User: The target is a DUF167 domain-containing protein from the fungal family Chaetomiaceae, possibly just one domain of it, and the binder is a nanobody.

Target: MASRAIWYELAAKQAARNTLFLRCDITTGAPTSRQGIIAITEPAIKISVAAPARERRANHAVVKVLAEALNLRESNVQIIRGIKSRVKTFTAQGWWIDEPGEDRCLRRVLEYLEEARLNGGRRR

Starting nanobody: QVQLVESGGGLVQAGGSLRLSCAASGSNFGRLSFGWYRQAPGKQRELVAAIFVFGLTFYADSVKGRFTLSRDNAKNTVYLQMNSLKPEDTAVYYCNVFGGRDYWGQGTQVTVSS

Backbone model:
């Protein structure tokens, strides 16, 4: 079993960008009031979305949740695995991900996700 | 609102161990994630380790394999076990809610002599 939900790849070339990877476990059709990050666990980030279990709608809803949590534009977050599956993998890129230091990046990811989890409950 | 009190610091020789405690008061302990941070003189405060509600832990590279974070929900307490201490671990150590707030307690001093 994979031991972490979040990992990072350093750019191989100077012109390439660092890439953050996020393994997520998705619940669709949730009440709008419960949409967001619901748990940060070792195998996966658990996310609920209100979107129905339609491929494009659900995947886009998750992209939006992740982009907002990570302070990134939606265009910087893409699904790369599990398009039709409950368990999905996304990539993220952005200016703070491009800065050197894997530890610094992972710390910031965890801070952003936890802040989103704490703030996402009844904030509507 | 949760209040946090750090304890367990002291003077120890390199290679030694200390166990820090973070006692929480308030009703939200079980919903919160916690971090241990440290600040050495002239340096910025840095995250050392974090423990999340659902079991995820994070450790800074400088402490991996030497420090272990745990929580005791019955005592509303988070512990940082620090083994194989080095002089560069010397700092004031702070406990805080991870991901949430910008206020800090007094901390607990850890001094590692060579």
């Amino acid at each position: 079993m994979a031991s972490r939900a979040i990992w990072y790849e350093l750019a191989a070339k100077q012109a390439a960008r660092n890439t953050l990877f996020l393994r997520c476990d998705i619940t669709t059709g949730a009440p709008t009031s419960r949409q967001g990050i619901i748990a940060i666990t070792e195998p996966a980030i658990k996310i609920s979305v209100a979107a129905p279990a339609r491929e494009r709608r659900a995947n886009h809803a998750v992209v939006k949740v992740l982009a907002e949590a990570l302070n990134l534009r939606e265009s910087n977050v893409q699904i790369i695995r599990g398009i039709k599956s409950r368990v999905k993998t996304f990539t993220a890129q952005g200016w703070w991900i491009d800065e050197p230091g894997e530890d610094r990046c992972l710390r910031r990811v965890l801070e952003y996700l936890e802040e989103a989890r704490l703030n996402g409950g009844r904030r509507r | 609102q949760v209040q946090l009190v750090e304890s367990g610091g002291g003077l120890v020789q390199a290679g030694g161990s200390l166990r820090l405690s973070c006692a929480a008061s308030g009703s939200n302990f079980g919903r919160l994630s916690f971090g241990w941070y440290r600040q050495a003189p002239g340096k910025q405060r840095e995250l050392v380790a974090a423990i999340f509600v659902f079991g995820l832990t994070f450790y800074a590279d400088s402490v991996k394999g030497r420090f272990t974070l745990s929580r005791d929900n019955a005592k509303n307490t988070v512990y940082l076990q620090m083994n194989s201490l080095k002089p560069e671990d010397t700092a004031v150590y702070y406990c805080n809610v991870f991901g949430g707030r910008d206020y800090w307690g007094q901390g607990t001093q850890v001094t590692v002599s060579s």

Where do they meet?

Model: The site combines a helical face of the target, from Asp103 to Arg122, with a strand carrying Ile40 and Thr41. All structures and binding effects here are predictions from modelled interfaces, not measurements. Numbering is sequential along each chain.

The binder's Phe52, Phe58 and Phe98 surround target Leu110, while its Ser33 hydrogen-bonds to target Glu114. This design is the first template, meaning the best so far, against which each variant is compared.

User: Predict the consequence of V53D for target engagement.

Model: Weaker engagement is predicted. In CDR2, Val53 only grazes target Arg117, whereas Asp53 forms a salt bridge with it. The contacts don't explain the decline, though stripping water from a charged group can cost more than the pairing returns.

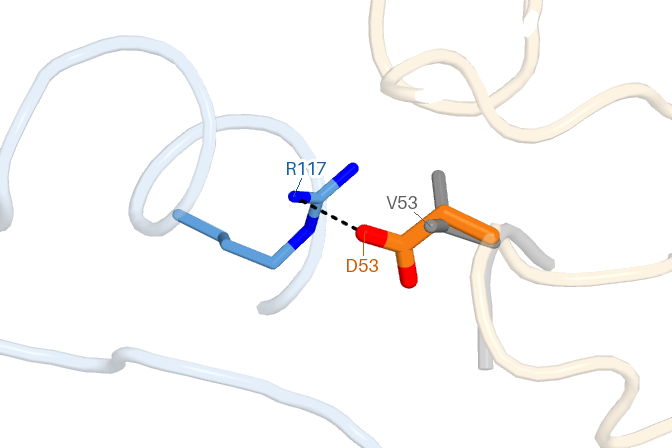
V53D beside target Arg117, with the old side chain gray, the new one orange and the target blue. Throughout, dashed lines are the polar contacts of just the one model drawn; the description keeps to bonds found in a majority of the models.

User: Does the F98Y variant hold on to the target more tightly?

Model: Seemingly not; its predicted grip loosens greatly. Phe98 in CDR3 rests against target Leu110, Glu111 and Glu114, but the tyrosine variant cannot be placed reliably. The added hydroxyl may not fit there.

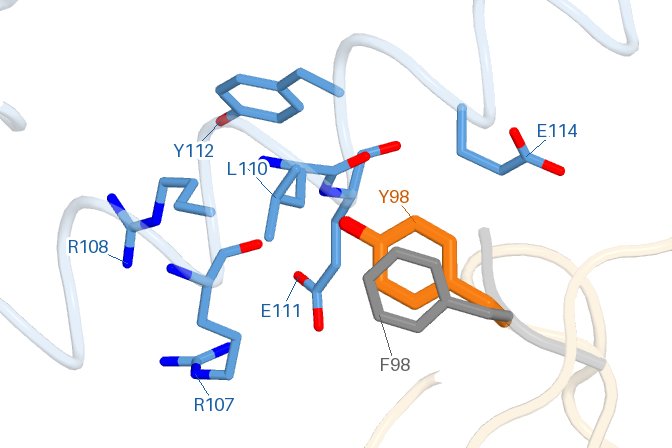
F98Y laid onto the template's pose, near target Leu110, Glu111 and Glu114.

User: Does the variant with F54R and T57R bind less well than the template?

Model: Yes, it is predicted to. In CDR2, Phe54 lies against target Ala39 and Thr41, while Arg54 keeps only Ala39. Binder Thr57 has no stable contact, and Arg57 merely brushes target Glu42. Poorer strand coverage may contribute, but neither substitution is isolated.

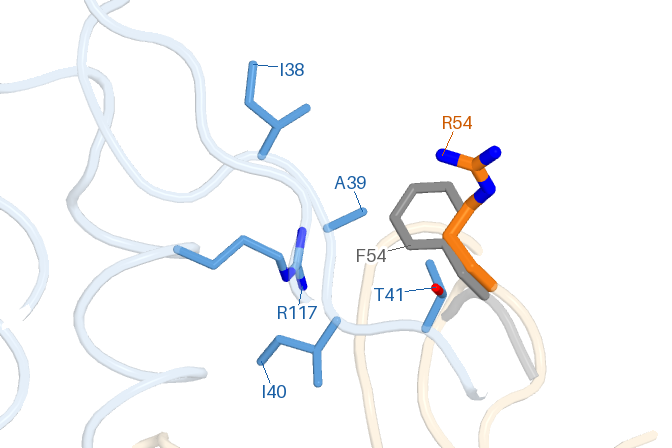
F54R beside target Ala39, Ile40 and Thr41.

User: What should S33Y with F58Y do to engagement?

Model: It is predicted to be much weaker. Ser33 in CDR1 hydrogen-bonds to target Glu114, and Phe58 in CDR2 covers target Arg107 and Leu110. With both enlarged, no dependable arrangement emerges, perhaps because of crowding.

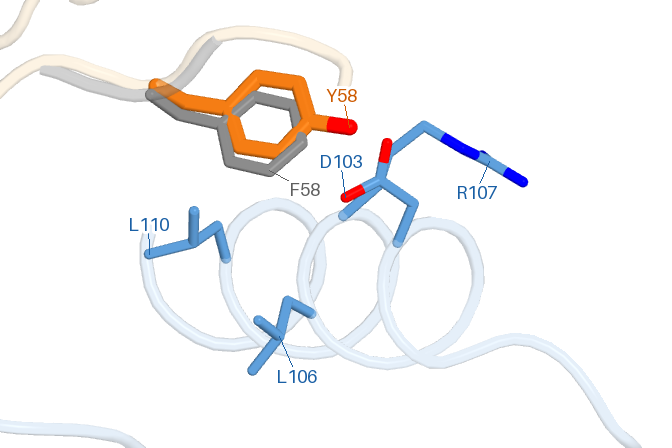
F58Y laid onto the template's pose, near target Arg107 and Leu110.

User: Does S33V with F58L hold on more tightly?

Model: No, the predicted grip is far looser, and the binder's position becomes uncertain. Valine lacks the hydroxyl that serine offers target Glu114, and leucine offers target Arg107 no flat ring. Either loss could matter.

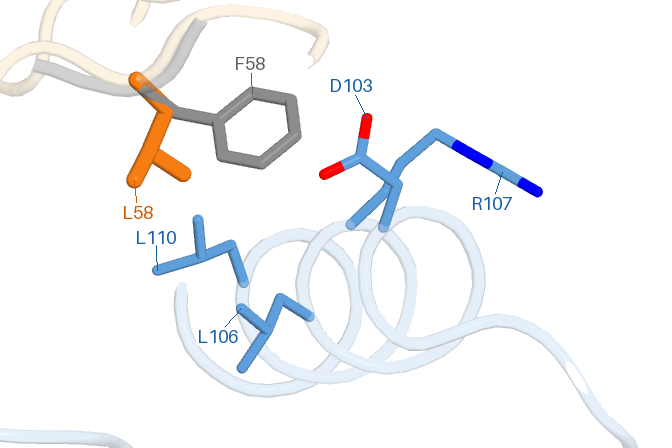
F58L laid onto the template's pose, near target Arg107 and Leu110.

User: Does the F54S variant bind less well than the template?

Model: No, it is predicted to bind far better, and becomes the template. Ser54 gives up the ring's contact with target Ala39, stays against Thr41 and hydrogen-bonds to the backbone of Ile40. A small polar group plausibly suits this strand, whose backbone can serve as a partner. The gain comes despite binder Asp61 losing its backbone hydrogen bond to target Asp103.

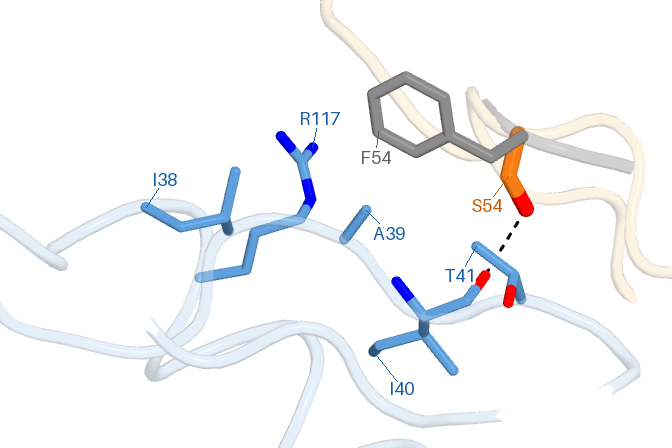
F54S beside target Ala39, Ile40 and Thr41.

User: Predict the consequence of G99Y.

Model: Much weaker engagement is expected. Gly99 in CDR3 skims target Glu111, Glu114, Glu115 and Leu118, and tyrosine leaves no trustworthy pose. There may be no room for a side chain so near the helix.

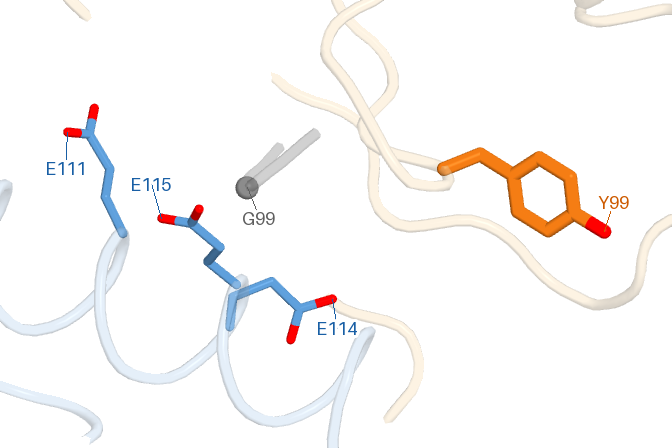
G99Y laid onto the template's pose, near target Glu111, Glu114 and Glu115.

User: Does S54Y with L56E tighten the hold?

Model: Seemingly not; the modelled hold loosens greatly. In the template, Ser54 bonds to target Ile40, and Leu56, also in CDR2, leans on target Ile40 and Glu42. The variant docks differently: its Tyr54 backbone hydrogen-bonds to target Asp103, and its Glu56 forms a salt bridge with target Arg107. These apparently cannot replace the strand contacts.

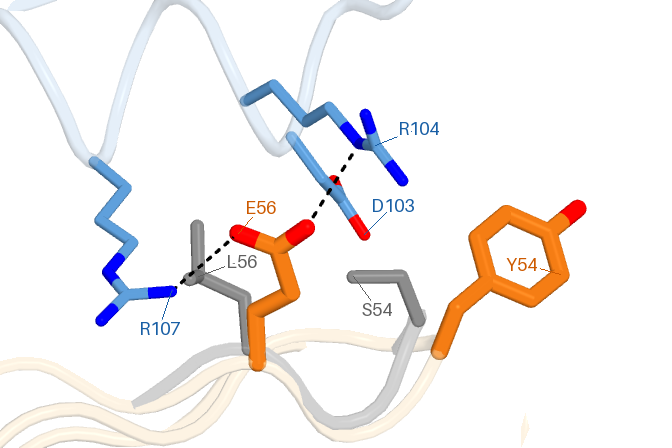
S54Y and L56E near target Asp103, Arg104 and Arg107, with the old binder laid onto the new pose.

User: Does S54N with L56P bind less well than the template?

Model: Yes, far less well in the prediction, which finds no reliable placement. Asparagine may be too long to copy serine's bond to target Ile40, and proline may distort CDR2 while removing leucine's packing.

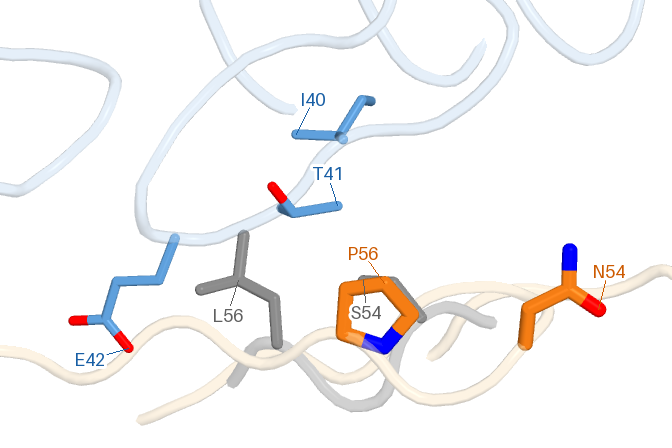
S54N and L56P beside target Ile40, Thr41 and Glu42.

User: How should F52V with F58L affect engagement?

Model: It is predicted to weaken sharply. In CDR2, Phe52 spans target Ile40, Leu110 and Glu114, but Val52 no longer reaches Ile40. Binder Leu58 keeps target Leu110 while trading Arg107 for Met1, Ala2 and Leu106. Binder Tyr37 and Asn96 gain hydrogen bonds to target Arg107, evidently without compensating. Losing the ring that links strand and helix is a plausible cause.

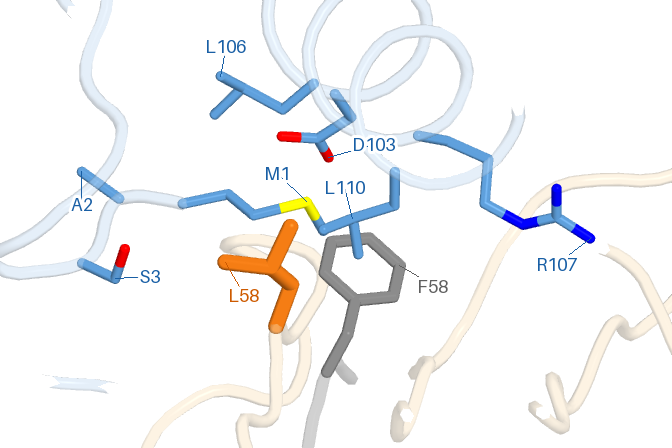
F58L among target Met1, Ala2, Leu106, Arg107 and Leu110.

User: Does F58L with F98M hold on more tightly?

Model: Seemingly not; its predicted grip stays similar, so the template stands. Met98 keeps phenylalanine's contacts with target Leu110, Glu111 and Glu114, as a flexible nonpolar chain might. Binder Leu58 retains target Leu110 and exchanges Arg107 for Met1 and Ser3. The binder's Tyr37 and Gly99 backbone also gain hydrogen bonds to target Glu111. F58L is tolerable here, which casts suspicion on S33V and F52V in the earlier pairs.

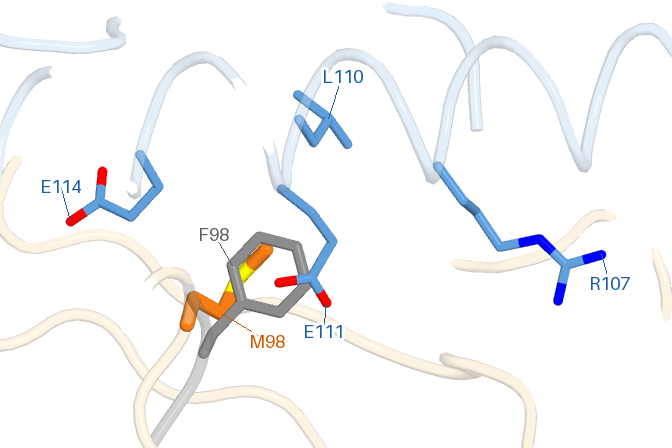
F98M beside target Leu110, Glu111 and Glu114.

User: Does the R31E variant bind less well than the template?

Model: No, about as well by prediction, and it is not carried forward. This CDR1 residue hydrogen-bonds to target Arg117 through its backbone either way, which probably explains why reversing the charge matters little.

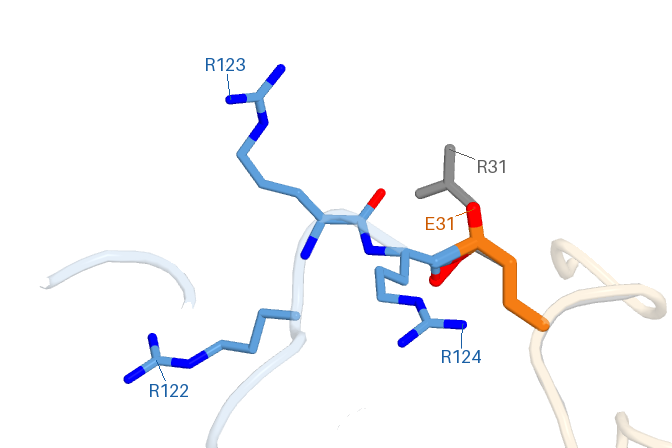
R31E near target Arg122, Arg123 and Arg124.

User: Predict the consequence of G99E.

Model: Engagement is expected to be much weaker, with no convincing pose. Where glycine just brushes the helix, glutamate would bring bulk and negative charge beside target Glu111, Glu114 and Glu115.

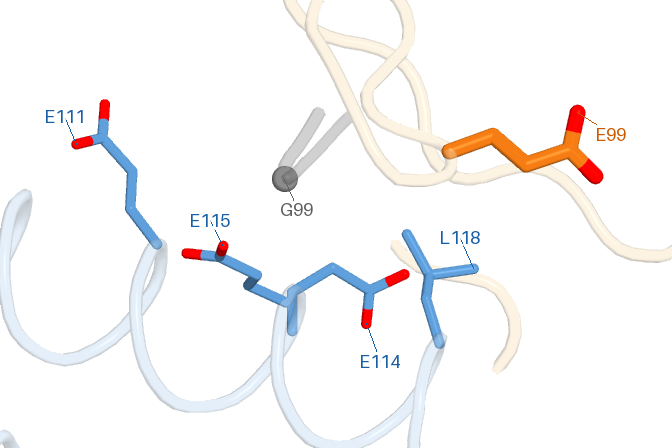
G99E laid onto the template's pose, near target Glu111, Glu114, Glu115 and Leu118.

User: Does F58V with G99R grip more tightly?

Model: No, the computed grip is far looser and the docking is unresolved. Arginine should complement the target's glutamates, yet it fares poorly too, consistent with a lack of room at binder position 99. However, valine also removes the ring covering target Arg107 and Leu110, so the cause remains open.

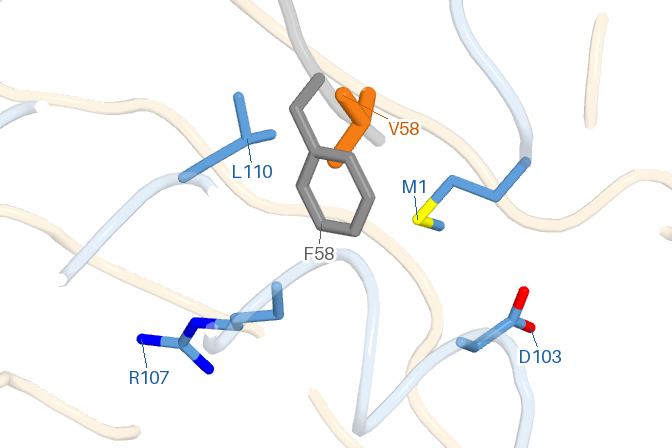
F58V near target Met1, Asp103, Arg107 and Leu110.

User: Does V53D with G100S bind less well than the template?

Model: No, it is predicted to bind better, and becomes the template. Asp53 again turns a glancing contact with target Arg117 into a salt bridge. In CDR3, Ser100 only grazes target Leu118, as glycine does. In the binder's framework, Tyr37 gains a hydrogen bond to target Glu111, Glu46 forms a salt bridge with target Arg107, and Asp61 recovers its backbone bond to target Asp103.

Since V53D alone fares worse in the starting design, the gain could reflect G100S, the neighboring Ser54, or the combination.

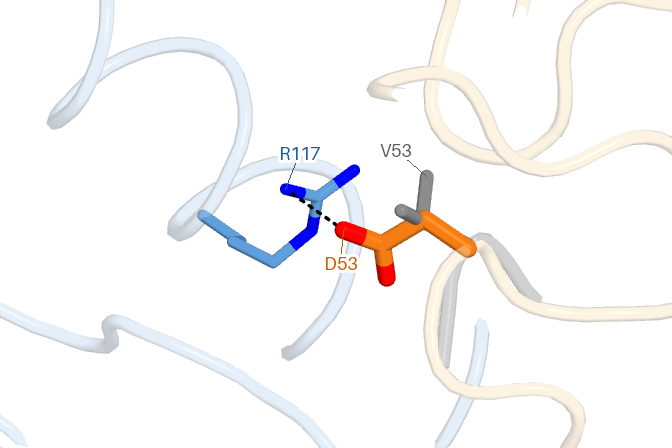
V53D beside target Arg117.

User: What should F98E do to engagement?

Model: Much weaker engagement is predicted, without a credible bound arrangement. The ring that covers target Leu110 gives way to a carboxylate, which target Glu111 and Glu114 probably repel.

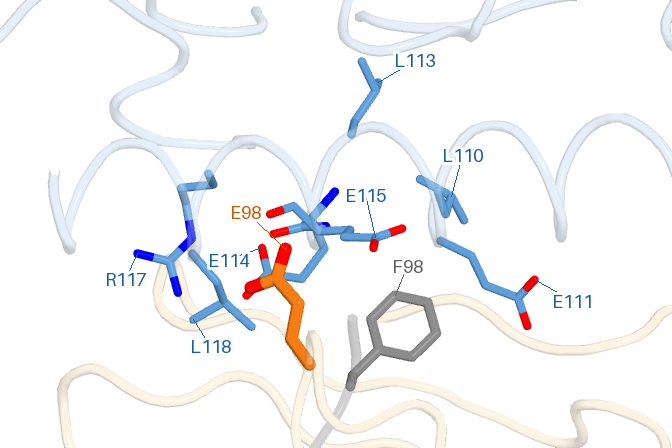
F98E laid onto the template's pose, near target Leu110, Glu111 and Glu114.

User: Which design is best overall?

Model: The one carrying V53D, F54S and G100S. It is predicted to bind far better than the start, with a confidently modelled interface.

Its sequence: QVQLVESGGGLVQAGGSLRLSCAASGSNFGRLSFGWYRQAPGKQRELVAAIFDSGLTFYADSVKGRFTLSRDNAKNTVYLQMNSLKPEDTAVYYCNVFGSRDYWGQGTQVTVSS

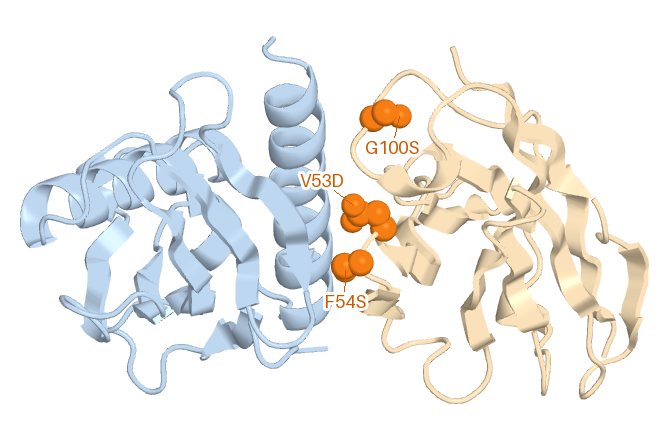
The final complex, with the target pale blue, the binder pale orange, and the V53D, F54S and G100S side chains as orange spheres.

User: What does this target want from a binder?

Model: The predictions favor a nonpolar cluster around target Leu110, supplied by binder Phe52, Phe58 and Phe98, although Leu58 and Met98 are tolerated together. Along the strand, they favor a small hydrogen-bonding Ser54 against the backbone of target Ile40, with binder Leu56 packing alongside. Against the helix, they favor keeping Gly99 and probably Ser33, which is changed only in pairs. The binder's Glu46, Asp53 and Arg101 add salt bridges to target Arg107, Arg117 and Glu115 respectively, though Asp53 is favored only in the company of Ser54 and Ser100.

They disfavor a hydroxyl-bearing ring or an acid at binder position 98, bulky side chains at 99 and, less certainly, shrinking Phe52 or replacing Leu56. A new salt bridge alone is no assurance of better predicted binding.